Substitutions in a nanobody against 7,8-dihydroneopterin aldolase

The target was bacterial 7,8-dihydroneopterin aldolase: MVVMDKIMLKDIKLYGYHGVFPEEREKGQNFYIDIEAFVDLRKAGETDELEETVDYSKIYDIIKCINENNKFRLIESFAHIISREILSTYRQIDRIVVRVRKPDAPIEGEFKWVGVEIERFSNEL

The starting nanobody, numbered sequentially along its chain, was: QLQLVESGGGLVQAGGSMRLSCAASRNIGYMAFGWHRQAPGKQRELVAKIGTLGSNYADSVKGRFTISRDNTKNTVYLQMNSLKVEDTAVYYCAALDYYTEDRYWGQGTQVTVSS

Folding the sequences together gives this model.
Amino acid sequence: MVVMDKIMLKDIKLYGYHGVFPEEREKGQNFYIDIEAFVDLRKAGETDELEETVDYSKIYDIIKCINENNKFRLIESFAHIISREILSTYRQIDRIVVRVRKPDAPIEGEFKWVGVEIERFSNEL
Amino acid sequence: QLQLVESGGGLVQAGGSMRLSCAASRNIGYMAFGWHRQAPGKQRELVAKIGTLGSNYADSVKGRFTISRDNTKNTVYLQMNSLKVEDTAVYYCAALDYYTEDRYWGQGTQVTVSS
């Protein structure tokens, strides 16, 4: 059975120092992060009990902590570590989609943002 | 290469407590850890797991077992309270490296709960 229900956090705005360019690592920039965590939400919906779902405020705290404690070279790595920590923390999550965008990347050209989107599946330890 | 060494197992009476330790051979940084157990004649099952920020438990041990980690000692713990005969098993420590996705297993420690 495929889990289609999901918990979403969209447009998480965090200031961070990720990137390969010196100005990114020294001055920082805004990063925007989306999460789609696939969890069966039927029991939570039927019982109205907080313990039957995954608390999205805790997901936010994980992302904030990873952002504050690291200067990744690649946003691919930033997204990958976010996915691993969340999946390792919450057994209920079947899979996760993580998007990381940086609208102020110091590269020439006209664009709204550059970013990555990754999908990772639950793995047993 | 990472080595995991479990300790703290042994014989305990039902209702008692026991703490298992899993010592890693180097810095445990961005790694997840888990405790698995395998009772005689049964499949190995995940009992508890811990990332860098949070933890999760199997329903059968929720409220009785607590996983924790001490990154300064490169050690992960499993505190087992209110032990039952059904908790008798070999307990294995496992690790997942977040970057490489490599998995590591300890050799296991026997926990025997007597009535």

The structures here were all modeled, so every effect on binding is a prediction and not a measurement.

1. The first mutant, L53→V in CDR2, scored far above the starting design and became the incumbent. The start could not be placed reliably on the target, whereas V53 settled against the target's helical residues I62, C65 and E85, with a backbone hydrogen bond to E85. The shorter, β-branched valine probably fitted a surface that leucine could not approach as neatly.

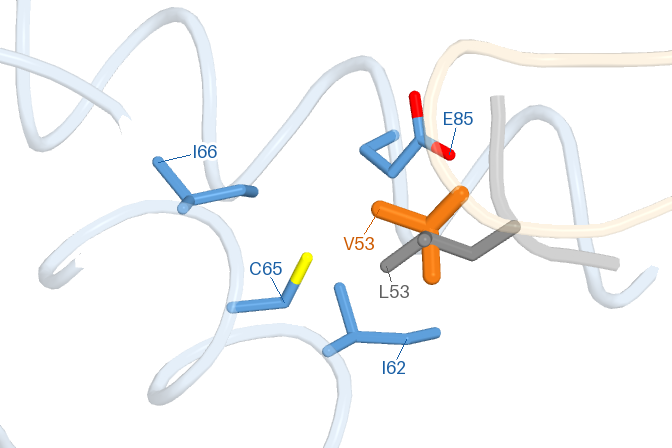
L53→V, with the old side chain in gray, the new one in orange, and target residues I62, C65, I66 and E85 in blue. Here and below, any dashes link polar atoms that lie close in one sampled model; the discussion ignores those that don't recur across predictions.

2. With A94→D and Y98→F, both in CDR3, the nanobody was expected to be a far weaker binder than the incumbent. A94 had just grazed target L125. Y98 had lain against target I81, R84 and E85, hydrogen bonding to E85 and S88 and, through the backbone, to H80. The mutant had no dependable pose. A charge beside a leucine or the missing hydroxyl could each have been responsible.

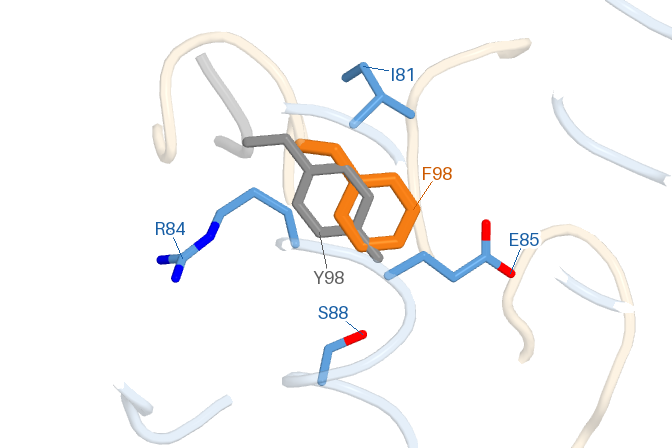
Y98→F beside target I81, R84, E85 and S88.

3. Y98→H on its own scored far below the incumbent, and the complex could no longer be modeled with confidence. Histidine is aromatic and can form hydrogen bonds, but it is shorter and more polar than tyrosine. It presumably could not cover target I81 and R84 while also reaching E85 and S88.

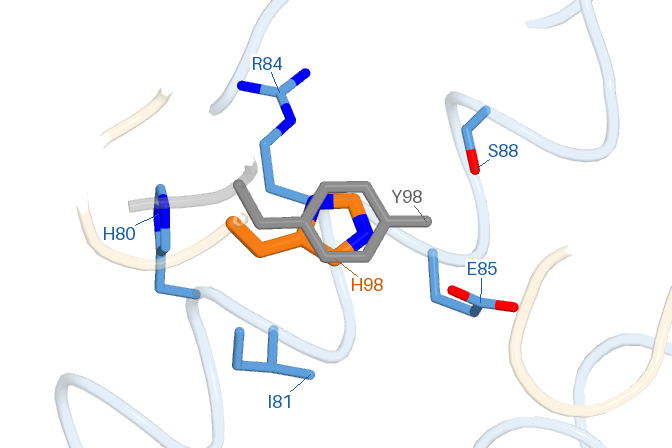
Y98→H among target H80, I81, R84, E85 and S88.

4. Pairing V53→L with Y98→I gave a mutant expected to bind far more weakly. The first substitution restored the starting leucine where valine had met target I62, C65 and E85, and the second replaced the tyrosine ring and hydroxyl with a branched aliphatic group. No trustworthy binding mode emerged, and the loss could not be divided between the two.

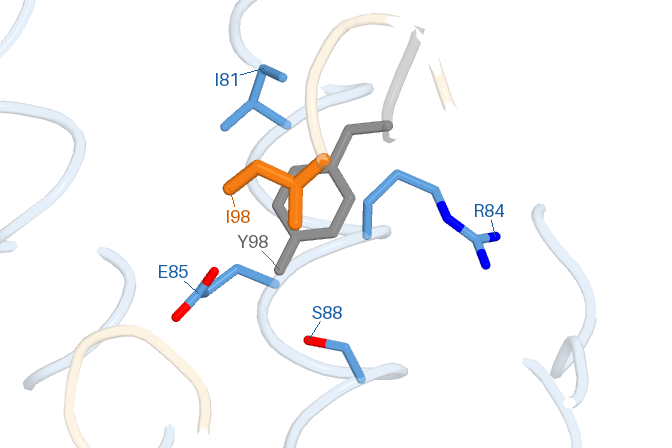
Y98→I with target I81, R84, E85 and S88.

5. G51→K, in CDR2, scored far below the incumbent. The glycine had made only glancing contact with target E85, and with lysine the nanobody's placement became uncertain. A positive charge near a glutamate can look attractive, but there may have been no room for a long side chain, or the loop may have needed glycine's backbone freedom.

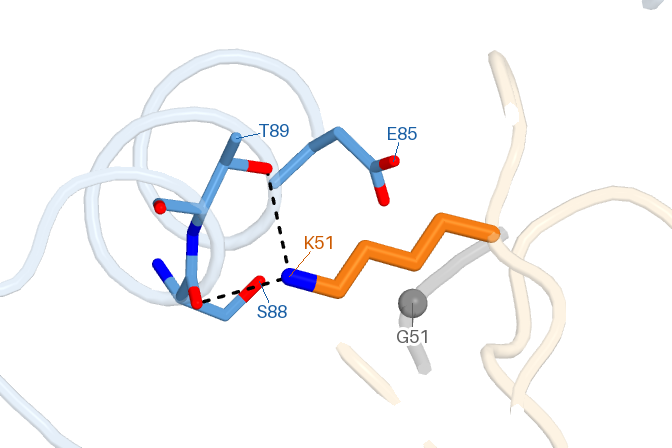
G51→K near target E85, S88 and T89.

6. The CDR1 substitution F33→D was expected to make a much weaker binder. F33 had only brushed target L125, so that contact hardly explained why the mutant lacked a settled pose. Exchanging a large hydrophobic group for a small charged one may have disturbed the nanobody's own packing, or been unfavorable next to the target's leucine.

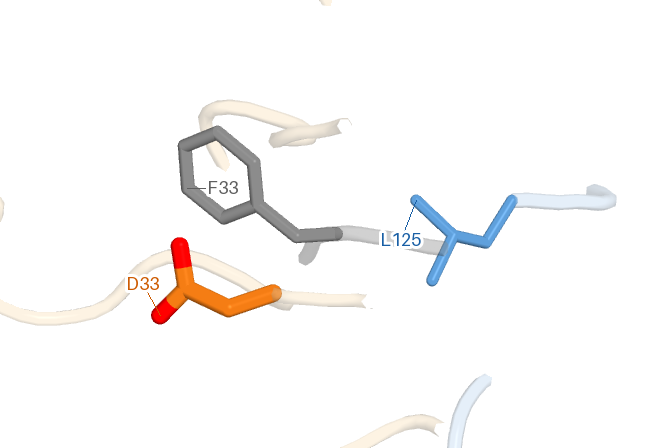
F33→D next to target L125.

7. A94→Y and Y99→V, made together in CDR3, scored far below the incumbent. A94 had sat at the edge of target L125, while Y99 had hydrogen bonded to target S77 and rested against H80 and I81. The mutant's position on the target was unresolved. Tyrosine may have been too bulky at 94, or valine too short and nonpolar at 99, but neither was tested alone.

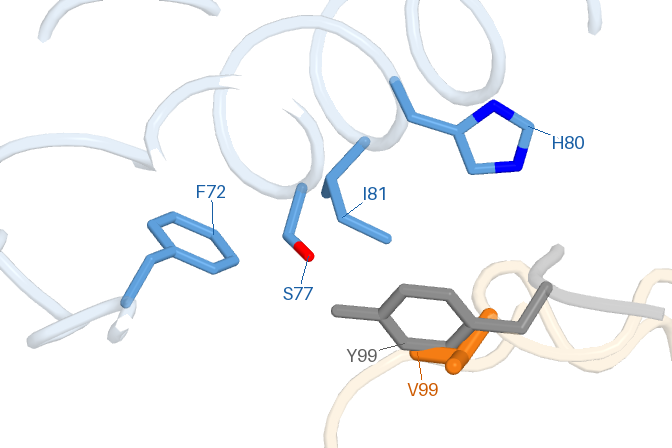
Y99→V beside target F72, S77, H80 and I81.

8. Y98→F, this time alone, was expected to be a far weaker binder. The ring still lay along target I81, R84 and E85, touched S88, and the backbone bond to H80 survived, but the hydrogen bonds to E85 and S88 were gone. Elsewhere, binder Y99 lost its bond to target S77, and binder K49 gained contact with target L125. Since only the hydroxyl had been removed, its hydrogen bonding appeared to matter a great deal.

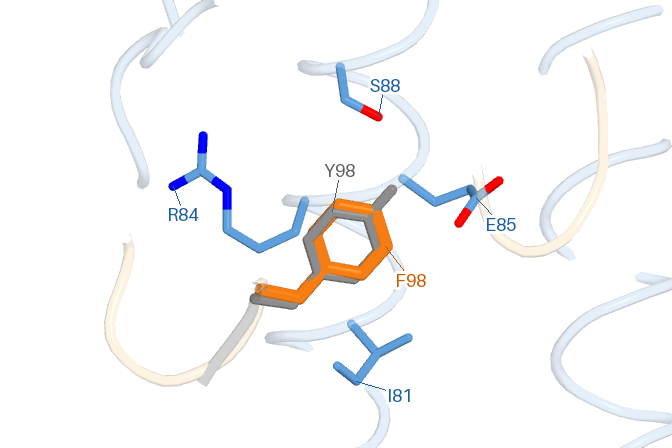
Y98→F with target I81, R84, E85 and S88 around it.

9. The Y98→S mutant scored far below the incumbent and gave no reliable complex. Serine has a hydroxyl, but probably holds it too close to the backbone to reach target E85 and S88, and it has no ring to lay over I81 and R84. Taken with the other variants, this suggested that the position needed tyrosine's ring and hydroxyl together.

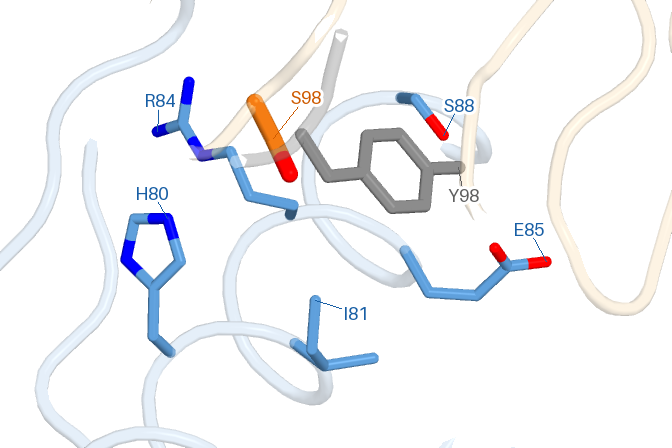
Y98→S laid onto the earlier design's pose, with target H80, I81, R84, E85 and S88.

10. Combining G34→V in CDR1 with V53→H in CDR2 was expected to weaken binding greatly. G34 had been in marginal contact with target L125, and V53 had fitted against target I62, C65 and E85. The model could not say where this mutant sat. A larger, polar ring may have suited the I62 and C65 patch poorly, although new bulk at 34 could equally have been the cause.

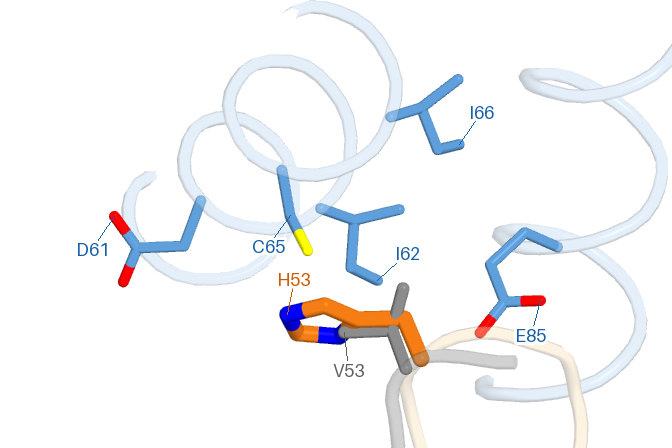
V53→H among target D61, I62, C65, I66 and E85.

11. E101→L, in CDR3, scored about level with the incumbent and was not kept. The glutamate had formed a salt bridge with target R84, and leucine leaned against the same arginine instead. Arginine has a sizable aliphatic stem, so nonpolar contact may have roughly made up for the lost charge pair.

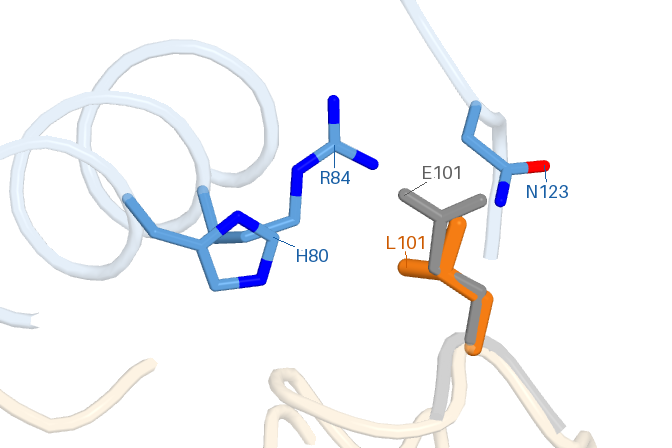
E101→L near target H80, R84 and N123.

12. With F33→L in CDR1 and N56→V in CDR2, the mutant was expected to be a stronger binder, and it became the incumbent. L33 skimmed target L125 much as phenylalanine had. At 56, a hydrogen bond to the backbone of target T89 gave way to nonpolar contact with that residue. Binder K49 also gained a salt bridge to target E124, and both K49 and A94 closed onto target L125, while binder Y98 lost its hydrogen bond to target S88. A closer fit to the target's C-terminal tail may have helped, but neither substitution could be credited separately.

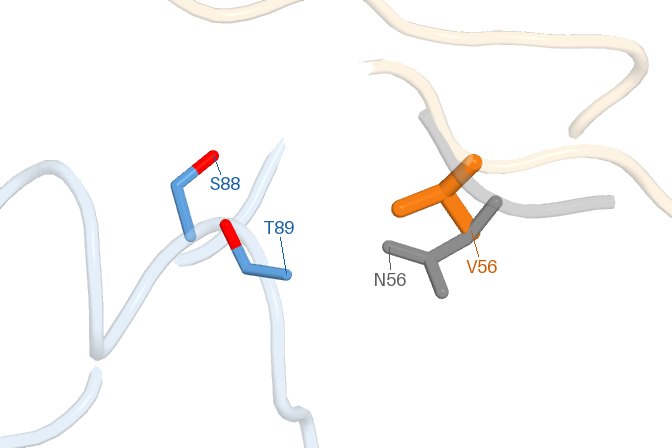
N56→V beside target S88 and T89.

13. T52→K, in CDR2, left expected binding about unchanged, so the incumbent stayed. Threonine had hydrogen bonded to target E85 through both side chain and backbone. Lysine kept only the backbone bond and reached target I81, while binder G54 gained a backbone bond to E85. No salt bridge appeared despite the opposite charges, and the gains and losses seemed to cancel.

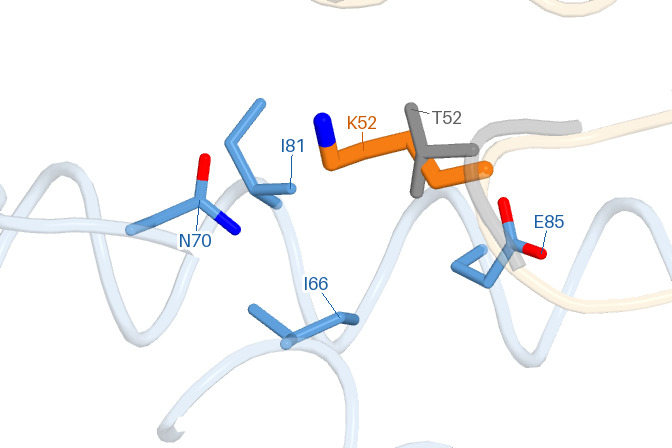
T52→K with target I66, N70, I81 and E85.

14. At the same position, T52→L scored above the incumbent and replaced it. Leucine preserved the backbone bond to target E85 and lay against that residue in place of threonine's side-chain hydrogen bond. Binder Y98 also gained contact with target S88. A hydrophobic side chain apparently served better here than a small polar one, perhaps because it covered the helix surface without a hydroxyl to desolvate.

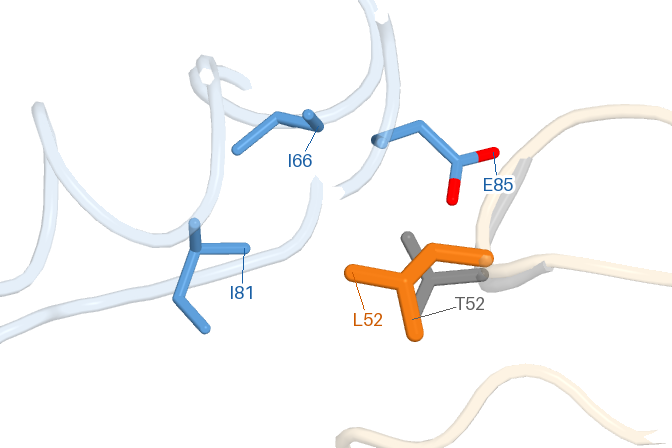
T52→L beside target I66, I81 and E85.

15. The CDR1 mutant Y30→F scored about the same as the incumbent and was not carried forward. The hydrogen bond to target N70 disappeared, but the ring stayed against target N70, F72 and I81. In contrast to position 98, the ring seemed to supply most of what this position contributed.

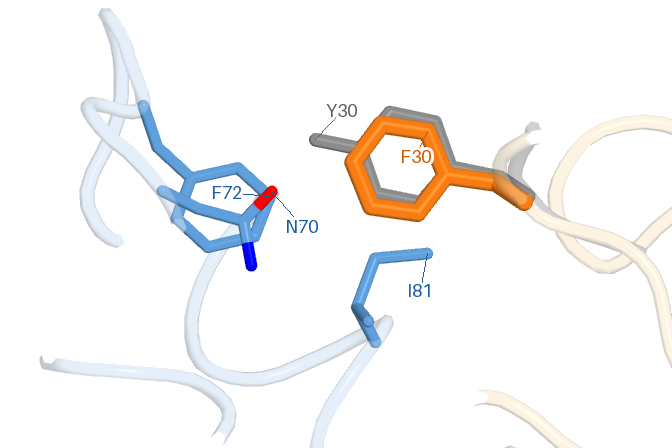
Y30→F among target N70, F72 and I81.

16. With L52→I, the nanobody was expected to bind about as well as the incumbent, and leucine was retained. Isoleucine kept the contact and backbone bond with target E85, and both it and binder V53 now reached target I66. The added contacts brought no clear benefit, which suggested that either aliphatic shape was adequate at 52.

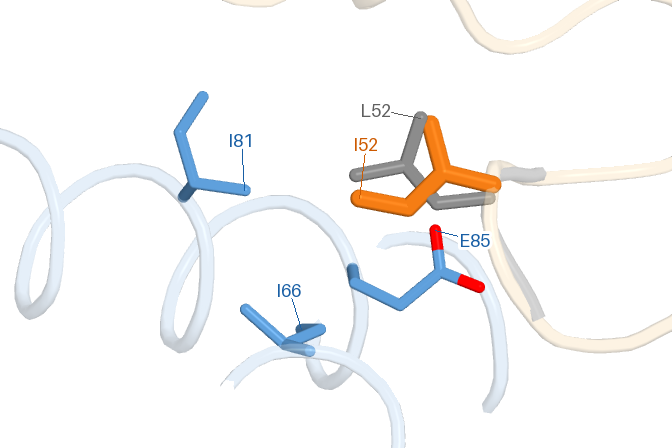
L52→I next to target I66, I81 and E85.

17. L96→G together with Y99→G, both in CDR3, scored far below the incumbent. L96 had rested on target E124 and L125, and glycine kept only a faint touch on L125. G99 lost tyrosine's hydrogen bond to target S77 and its contact with I81, and scarcely reached H80. Binder H36 and A94 also came away from target L125, and binder K49 lost its salt bridge to E124, although binder R103 moved against those two target residues. Lost surface contact and a floppier loop were plausible causes, with each substitution's share unknown.

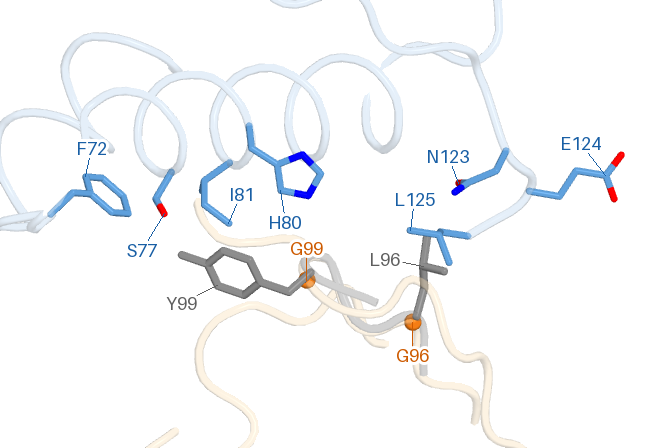
Y99→G and L96→G with target F72, S77, H80, I81, N123, E124 and L125.

The best design overall carried F33→L, T52→L, L53→V and N56→V. It had a confidently modeled interface and was expected to be a far stronger binder than the start. Its sequence was: QLQLVESGGGLVQAGGSMRLSCAASRNIGYMALGWHRQAPGKQRELVAKIGLVGSVYADSVKGRFTISRDNTKNTVYLQMNSLKVEDTAVYYCAALDYYTEDRYWGQGTQVTVSS

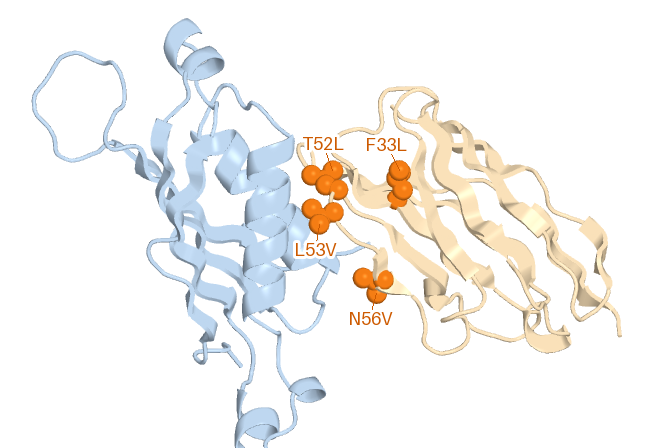
The whole final complex, with the target in pale blue, the binder in pale orange, and the side chains that differ from the start as orange spheres.

Against this target, the predictions favored a binder that covered the helical surface around I81, R84 and E85 and also held the tail from N123 to L125. The clearest requirement was tyrosine at binder position 98, with its ring along the helix and its hydroxyl bonded to target E85. In CDR2, they favored valine over leucine at 53, against target I62 and C65, and leucine or isoleucine at 52, with both positions making backbone bonds to E85. L33 and V56 were favored as a pair.

On the tail, binder H36, K49, A94 and L96 surrounded target L125, K49 paired with target E124, and R103 hydrogen bonded to target N123 and the backbone of E124. Binder L96 and Y99, the latter meeting target S77, H80 and I81, looked worth keeping, as did the small residues at 34 and 94, though that evidence came only from double mutants. There was more freedom at binder position 30, which accepted tyrosine or phenylalanine, and at 101, which accepted glutamate or leucine. The predictions argued against lysine at 51, aspartate at 33, stripping 96 and 99 down to glycine, and every replacement tried for Y98.